# Design review: a nanobody against a YgjP-like metallopeptidase domain

The starting design is a 121-residue nanobody modelled against the YgjP-like metallopeptidase domain-containing protein of Actinobacteria bacterium BACL2 MAG-121220-bin52.

Target sequence: MGEEDLYKRSLELLAKYLPECPVKPASVTWRTMSERWGSCTTVERSIRISERLNGAPGYVLDYLLVHELIHLMIADHGPAFEALLARFELGKEASAYLEGYEAGVRAGN

Starting design: EVQLVESGGGLVQAGGSLRLSCAASGRSISTFYMGWFRQAPGKERTFVARISAVLGITYYADSVKGRFTISRDNAKNTVYLQMNSLKPEDTAIYYCAASFVPSRGDDFDYWGQGTQVTVSS

Modelled complex:
């Protein structure tokens, strides 16, 4: 999926899960990264998602997008962040997928 | 907020065993990636072990593989590090850590204050 489709998806998720968020992301892009699945630069409202997720199941991508979208409102991973992320119904399943992906990569080293 | 408190450290002879505990409070750890790190005097903090949130997949530093075991008991909100066949080079302050997202390094959100482990020859 291209970055235009990624951005549109992020807006759909923002409206569904974070309707109280007063801002929209300025950009949502694919990036090569190995230490994280995504990141957000709050002052620029820019979100980067790992290219490793391009082609992943839709609920996994959505989980990471919701995570980074919350950073538009909340910088740290405290209780308020976790409460917002818990709105996403398939969070446990998405986490399991990411854990299995990491285990597969480490085994294939 | 999550608070992490380590316990179980102490002085032990080389070849001995210790079990470290990390009691979490404030939040359930059932959705957290949990890890152990250690810092020897004058050195950087280094990875020891971690256990994933959902599947319980474990990873270990090469220096402790086969000797240390990380485990979690979500009902007790506690993470453990069983340390067997201890060596003097295992002497360090041991830190418990927790994160909402997968991490390959020391990029963890919450950290304990640490517990001292000293292994005498």
């Amino acid at each position: 999926m291209g970055e235009e489709d990624l951005y549109k998806r992020s807006l759909e998720l923002l409206a569904k899960y974070l309707p109280e968020c007063p801002v929209k992301p300025a950009s949502v892009t694919w990036r090569t990264m190995s230490e994280r699945w995504g990141s957000c630069t709050t002052v620029e409202r820019s979100i980067r998602i790992s290219e490793r997720l391009n082609g992943a199941p839709g609920y996994v991508l959505d989980y990471l997008l919701v995570h980074e979208l919350i950073h538009l409102m909340i910088a740290d991973h405290g209780p308020a962040f976790e409460a917002l992320l818990a709105r996403f119904e398939l969070g446990k399943e998405a986490s399991a997928y990411l854990e299995g992906y990491e285990a597969g990569v480490r085994a294939g080293n | 907020e999550v608070q992490l408190v380590e316990s179980g450290g102490g002085l032990v002879q080389a070849g001995g065993s210790l079990r470290l505990s990390c009691a979490a409070s404030g939040r359930s750890i059932s959705t957290f990636y949990m890890g152990w790190f250690r810092q020897a005097p004058g050195k950087e903090r280094t990875f020891v072990a971690r256990i994933s949130a959902v599947l319980g997949i474990t990873y270990y530093a090469d220096s402790v593989k086969g000797r240390f075991t990380i485990s979690r008991d979500n009902a007790k909100n506690t993470v453990y590090l069983q340390m067997n066949s201890l060596k003097p080079e295992d002497t360090a302050i041991y830190y418990c850590a927790a994160s909402f997202v997968p991490s390959r390094g020391d990029d963890f959100d919450y950290w304990g204050q640490g517990t001292q482990v000293t292994v005498s020859s």

Numbering is sequential along each chain, not by an antibody scheme, and residues are the binder's unless marked as the target's. CDR2 lies against a target helix, where Ser52, the backbone of residues 53 to 55 and CDR1's Tyr33 hydrogen-bond to target Glu99. Arg50 and Arg104 form salt bridges with target Glu102, while CDR3 also reaches target His67, His77 and Glu82.

All structures and binding outcomes here are computed, and none has been checked by experiment. Each candidate is compared with the parent sequence, the best design at that point.

1. The mutation p.Pro102Ile replaces a CDR3 proline that only grazes target Trp37 and Leu98. Under this change, predicted affinity holds steady. Isoleucine rests more fully against both residues, apparently to little benefit here, and the parent sequence stays.

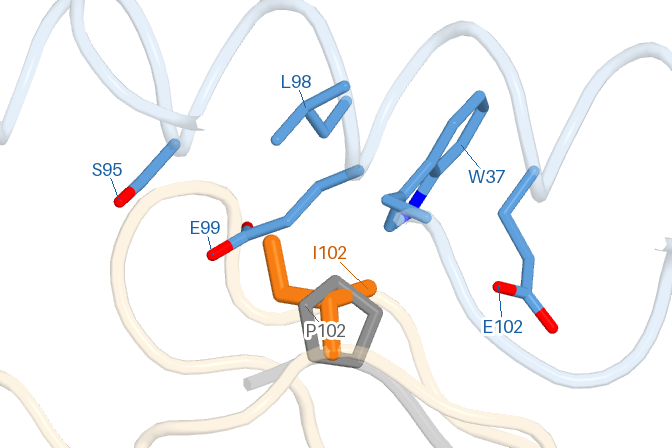
The p.Pro102Ile site, with the old side chain gray, the new one orange and target residues, including Trp37 and Leu98, blue. The close-ups each come from a single predicted structure, whose polar contacts are dashed; the text goes by what most predictions agree on, which may be fewer bonds.

2. The pair p.Ser52Asn + p.Val54Gln alters CDR2, where both old residues hydrogen-bond to target Glu99 and the valine also touches target Lys92 and Ala96. It is expected to weaken the complex greatly and is dropped. No reliable pose emerges. Larger polar side chains may crowd the glutamate, but neither mutation can be blamed individually.

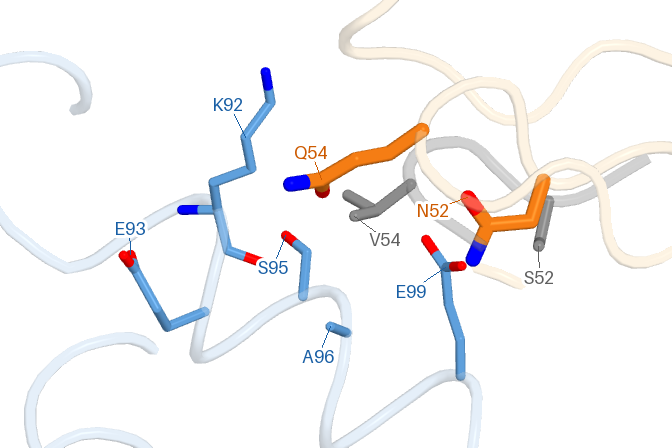
The p.Ser52Asn + p.Val54Gln candidate overlaid on the parent pose, near target Lys92, Ala96 and Glu99.

3. In CDR1, p.Arg27His replaces an arginine salt-bridged to target Glu82. Predicted binding stays put, and arginine is retained. Histidine lies against the same glutamate and hydrogen-bonds to it, which may compensate for the lost charge pair.

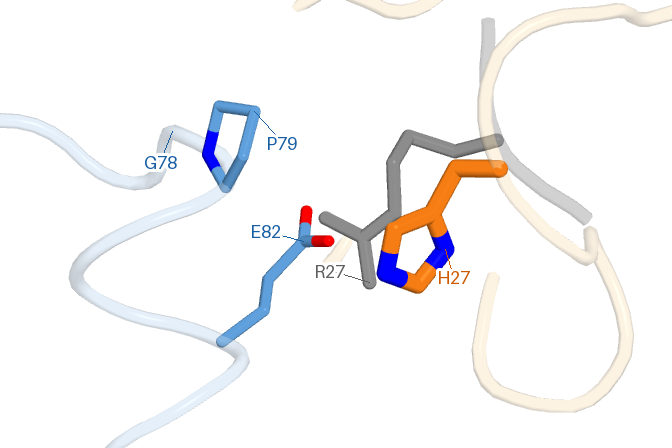
The p.Arg27His site beside target Gly78, Pro79 and Glu82.

4. The pair p.Ser28Asn + p.Thr31Asn changes CDR1 residues with no lasting target contact. This candidate's computed binding is stronger than that of the parent sequence, and both mutations are carried forward. Asn31 brushes target Lys92, which Val54 no longer touches, and Asn28 remains unengaged. These contacts do not explain the gain or show which mutation supplies it.

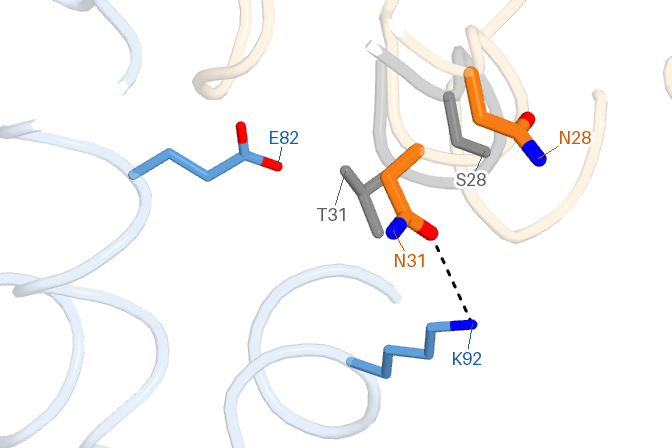
The p.Ser28Asn + p.Thr31Asn sites with target Glu82 and Lys92.

5. In CDR3, p.Phe100Arg replaces a ring that now rests on target Glu82 and Leu85. The modelled interface binds worse, so phenylalanine stays. Arginine forms a salt bridge with target Glu82, hydrogen-bonds to target Tyr63 and touches target His77, but leaves target Leu85. Nonpolar packing seems to be worth more here than the added polar contacts.

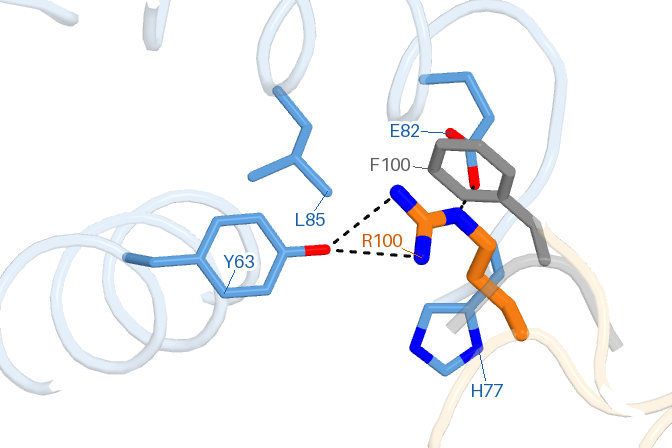
The p.Phe100Arg site among target Tyr63, His77, Glu82 and Leu85.

6. The mutation p.Ser52Pro replaces the serine that touches and hydrogen-bonds to target Glu99. Under it, predicted affinity drops sharply, and the candidate is set aside. Proline still touches the glutamate but cannot donate a hydrogen bond, and Ile57 loses contact with that residue. The missing bond is a likely cause, perhaps compounded by proline's constraint on the backbone.

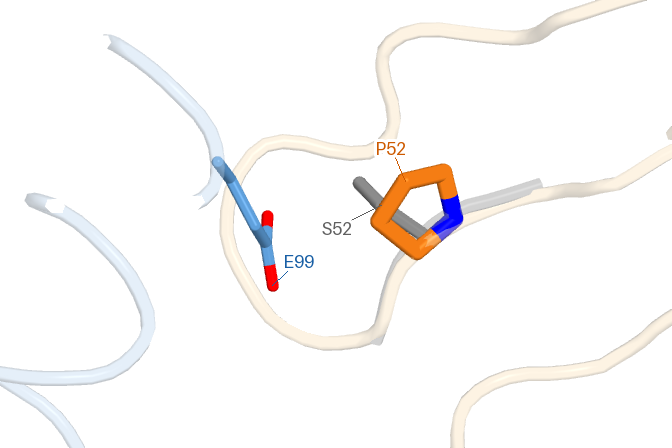
The p.Ser52Pro site next to target Glu99.

7. The pair p.Phe100Trp + p.Val101Thr changes the ring on target Glu82 and Leu85 and the valine on target His67 and His77. It is expected to weaken the complex and is not kept. Tryptophan adds target His77 to the ring's contacts, but threonine only skims the histidines. Although Arg104 gains target Glu35, Asp109 loses target His77 and Tyr59 loses its backbone bond to target Ala103. Either mutation could be shifting how the binder sits.

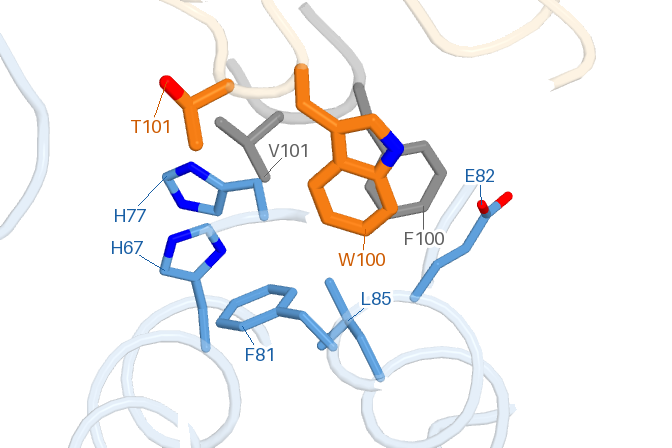
The p.Phe100Trp + p.Val101Thr sites with target His67, His77, Glu82 and Leu85.

8. In CDR2, p.Leu55Ile replaces a leucine lying against target Ala96 and Glu99, its backbone bonded to the latter. Predicted binding goes down, and leucine stays. Isoleucine preserves those contacts, but Arg50 loses its salt bridge to target Glu102. Branching closer to the backbone may nudge the loop enough to disturb that pairing.

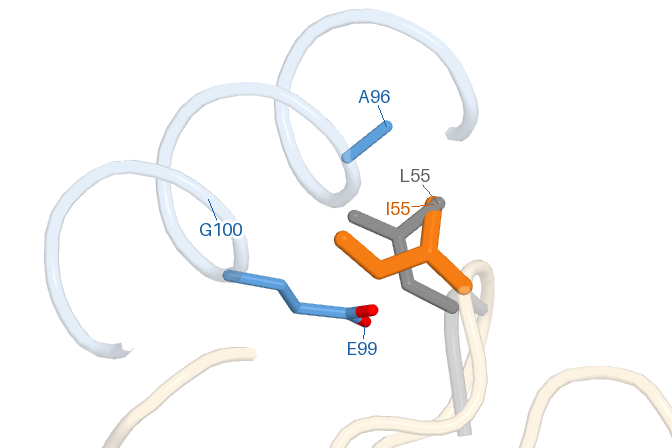
The p.Leu55Ile site beside target Ala96, Glu99 and Gly100.

9. The mutation p.Arg50Leu replaces an arginine paired with target Glu102 but also near the positive target Arg106. Computed binding is weaker than that of the parent sequence, which is retained. Leucine makes no lasting target contact, though Arg104 picks up target Glu35. The salt bridge apparently outweighs any repulsion between the arginines.

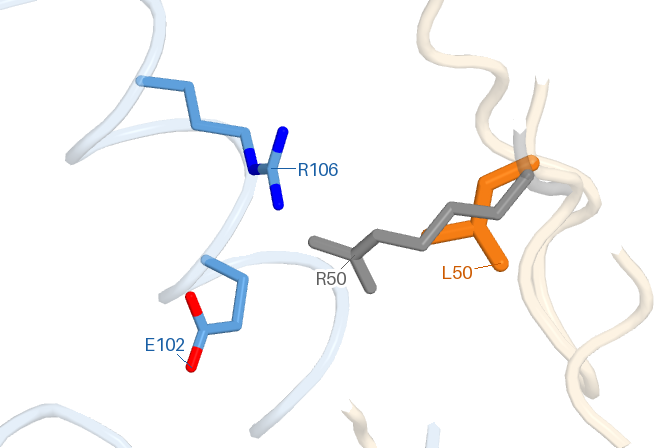
The p.Arg50Leu site with target Glu102 and Arg106.

10. In CDR3, p.Val101Ser replaces the valine resting on target His67 and His77. The modelled interface binds no differently, and valine stays. Serine keeps only target His77, suggesting that contact with the other histidine is dispensable.

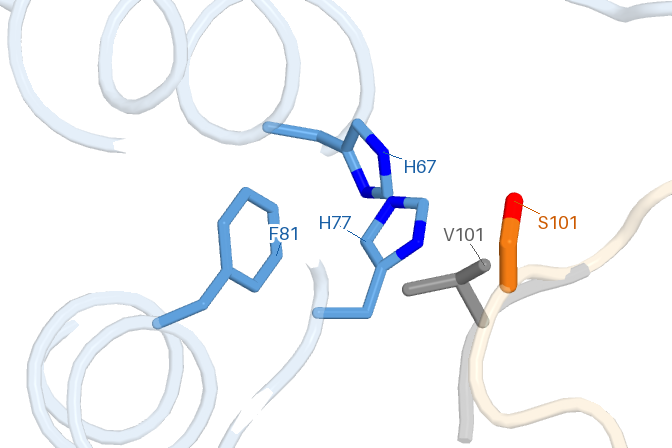
The p.Val101Ser site near target His67, His77 and Phe81.

11. The mutation p.Ala53His enlarges a residue whose backbone hydrogen-bonds to target Glu99. Under it, predicted affinity is about level, so alanine remains. Histidine only grazes target Ser95 and Glu99, and Asp109 no longer lies against target His77. The contacts do not explain why these losses are tolerated.

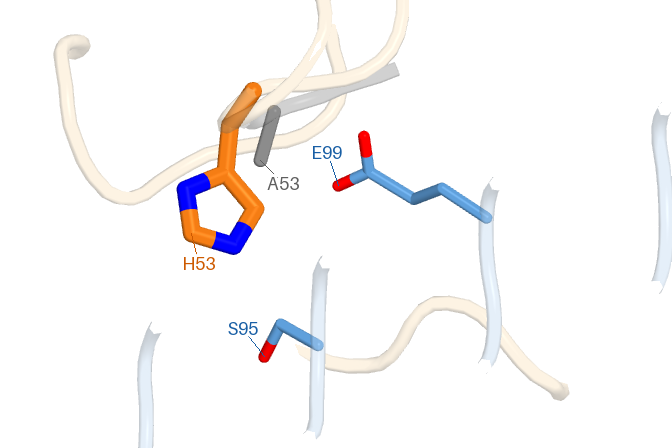
The p.Ala53His site beside target Ser95 and Glu99.

12. In CDR1, p.Asn31Val replaces the asparagine that brushes target Lys92. It is expected to weaken the complex and is dropped. Valine, like the original threonine, has no persistent target contact. Both branch near the backbone, so asparagine may suit the loop's shape better, hinting that position 31 contributes to the gain in candidate 4.

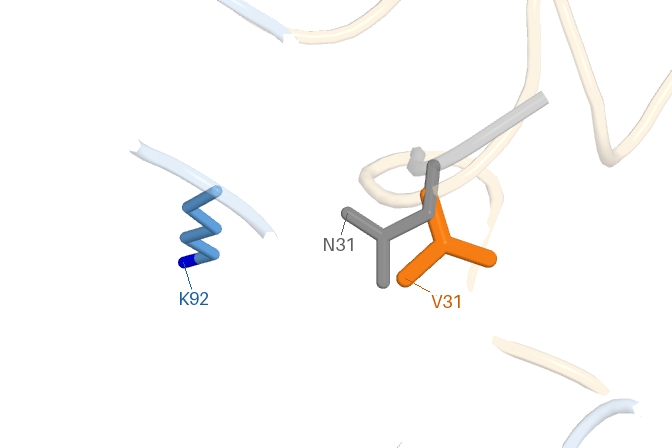
The p.Asn31Val site with target Lys92.

13. The pair p.Val54Ser + p.Tyr59Glu replaces a valine engaging target Glu99 and a tyrosine that lies on target Glu102 and Arg106 and bonds to the backbone of target Ala103. Predicted binding falls steeply, and neither mutation is kept. No dependable pose is found. Lost packing or a new negative charge near target Glu102 could be responsible.

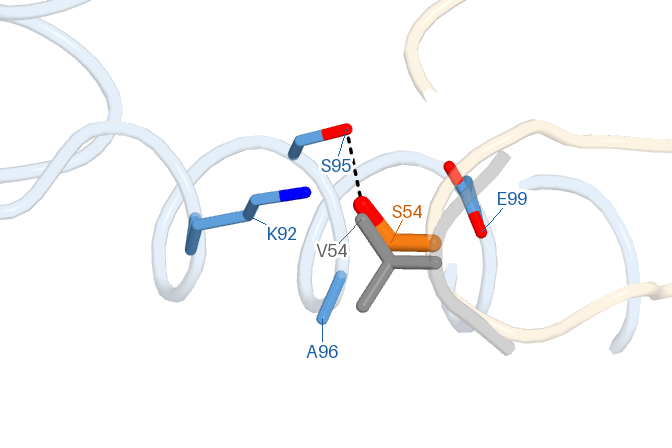
The p.Val54Ser site near target Lys92, Ala96 and Glu99.

14. The pair p.Ser52Thr + p.Phe100Glu changes the serine bonded to target Glu99 and the ring on target Glu82 and Leu85. Computed binding is far weaker than that of the parent sequence, which stays. Threonine preserves serine's contacts, and Pro102 gains target Leu98. Glu100 leaves target Leu85 and sits against target His77 and Glu82, making lost packing and repulsion between acids the likely causes.

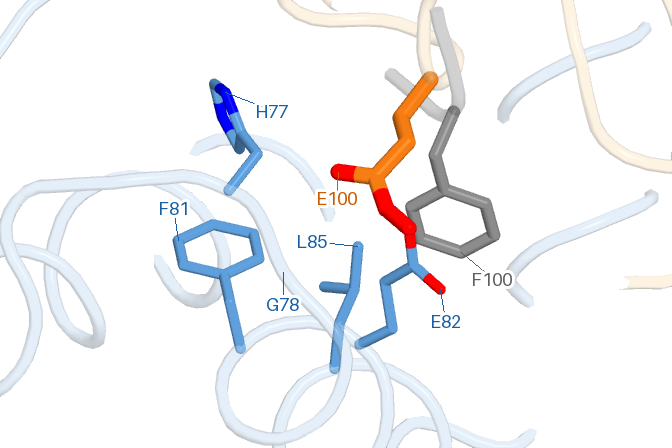
The p.Phe100Glu site among target His77, Glu82 and Leu85.

15. The mutation p.Ser52Thr now comes alone, replacing the serine that touches and hydrogen-bonds to target Glu99. The modelled interface binds better, and threonine is carried forward. The contacts are unchanged, so the reason is uncertain, though the added methyl may steady the hydroxyl. This points to p.Phe100Glu as the liability in candidate 14.

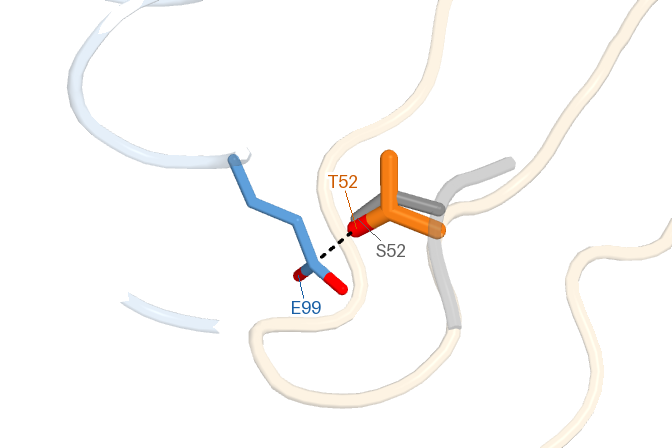
The p.Ser52Thr site next to target Glu99.

16. The pair p.Tyr33Ser + p.Phe100Glu replaces the tyrosine bonded to target Glu99 and the phenylalanine on target Glu82 and Leu85. Under these mutations, predicted affinity goes down, and both are dropped. Ser33 makes no lasting contact, and Glu100 again meets the like-charged target Glu82. Arg27 gains contact with that residue, while Arg104 loses its backbone bond to target Ser34. The cost of losing tyrosine cannot be separated out.

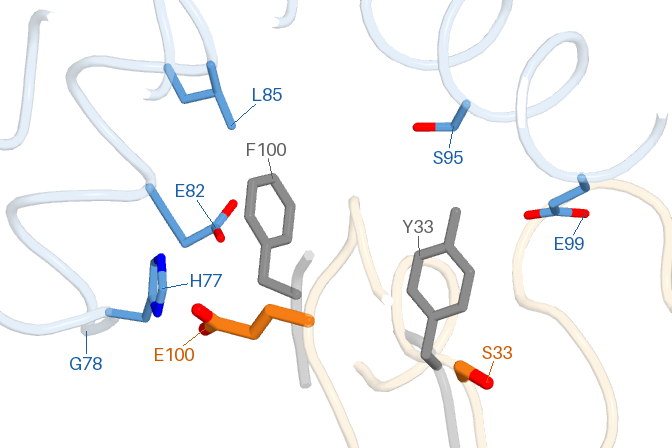
The p.Tyr33Ser + p.Phe100Glu sites with target Glu82, Leu85 and Glu99.

17. The mutation p.Pro102Ile returns on the current parent sequence, where the proline has no persistent target contact. It is expected to strengthen the complex and is carried forward. Isoleucine settles against target Leu98 and Glu99, plausibly extending the packing along that helix. Its neutral showing in candidate 1 suggests that the benefit depends on mutations adopted since.

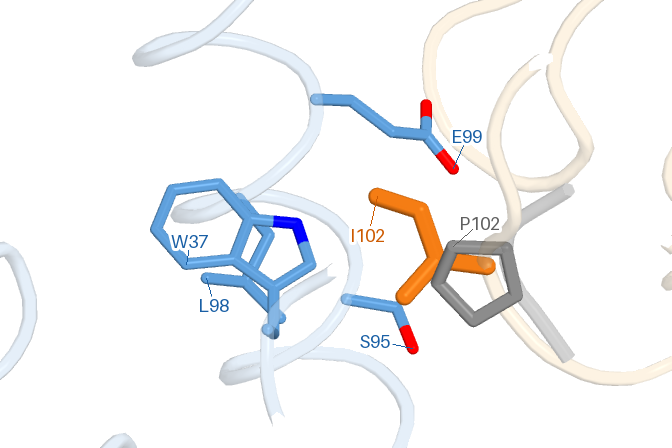
The p.Pro102Ile site beside target Trp37, Leu98 and Glu99.

18. In CDR3, p.Phe100Asp puts a short acid in place of the ring on target Glu82 and Leu85. Predicted binding goes down sharply, and phenylalanine stays. Aspartate merely skims target His67 and His77. Tyr33 and Tyr59 lose their hydrogen bonds and Val101 leaves target His67, while Arg27 gains contacts with target His77, Pro79 and Glu82. Such scattered changes suggest that the ring helps seat the whole binder.

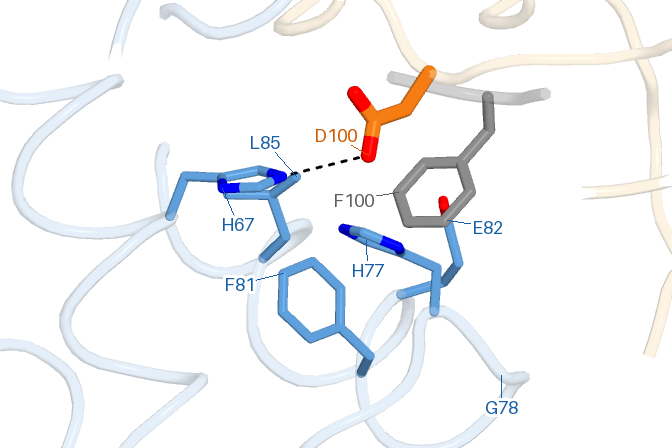
The p.Phe100Asp site among target His67, His77, Glu82 and Leu85.

19. The mutation p.Arg104Tyr replaces an arginine that pairs with target Glu102, touches target Glu35 and bonds to the backbone of target Ser34, close to target Arg52 and Arg106. Computed binding is on par with that of the parent sequence, so arginine remains. Tyrosine lies against target Glu35 and Arg36 and hydrogen-bonds to target Trp37. These contacts and reduced repulsion may offset the lost salt bridge.

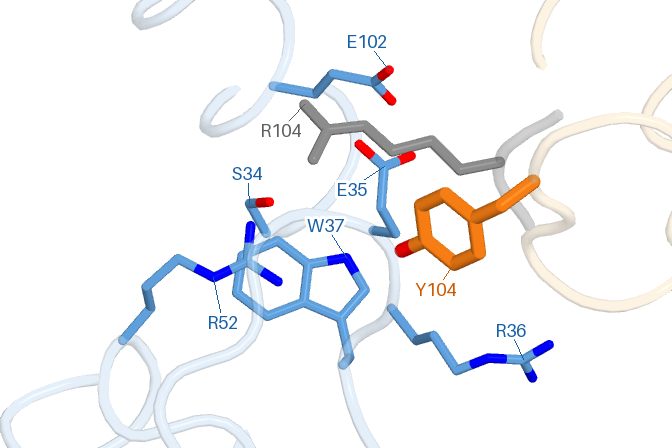
The p.Arg104Tyr site with target Glu35, Arg36, Trp37 and Glu102.

The best design overall is candidate 17, carrying p.Ser28Asn + p.Thr31Asn + p.Ser52Thr + p.Pro102Ile. It is predicted to bind far better than the starting design, with moderate confidence in the modelled interface.

Final design: EVQLVESGGGLVQAGGSLRLSCAASGRNISNFYMGWFRQAPGKERTFVARITAVLGITYYADSVKGRFTISRDNAKNTVYLQMNSLKPEDTAIYYCAASFVISRGDDFDYWGQGTQVTVSS

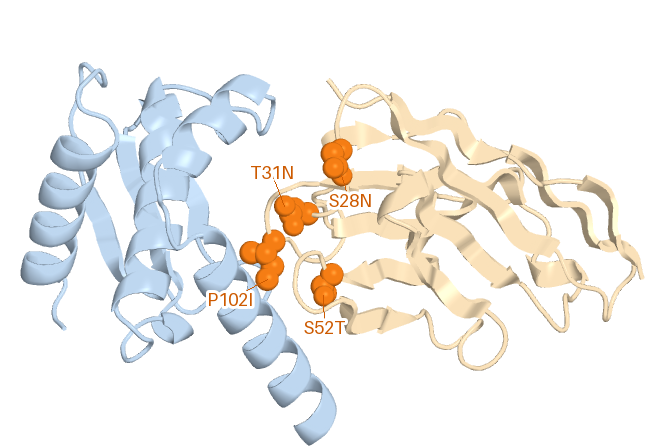
The whole final complex, with the target pale blue, the binder pale orange and side chains that differ from the start as orange spheres.

The predictions favor a binder that surrounds target Glu99 with hydrogen bonds from Tyr33, the CDR2 backbone and a small hydroxyl side chain at position 52, preferably threonine. Along the same helix, they favor Arg50 opposite target Glu102, leucine at 55 and, with the other adopted mutations present, isoleucine at 102. Phenylalanine is the best residue tried at 100, where it covers target Glu82 and Leu85. Asparagine is preferred at 31 despite its light contact, while positions 27, 53, 101 and 104 each tolerate the one alternative tried.

The predictions argue against either charge at 100, proline at 52, leucine at 50, isoleucine at 55 and valine at 31. Val54 and Tyr59 are also safer left alone, although the evidence there comes only from paired mutations.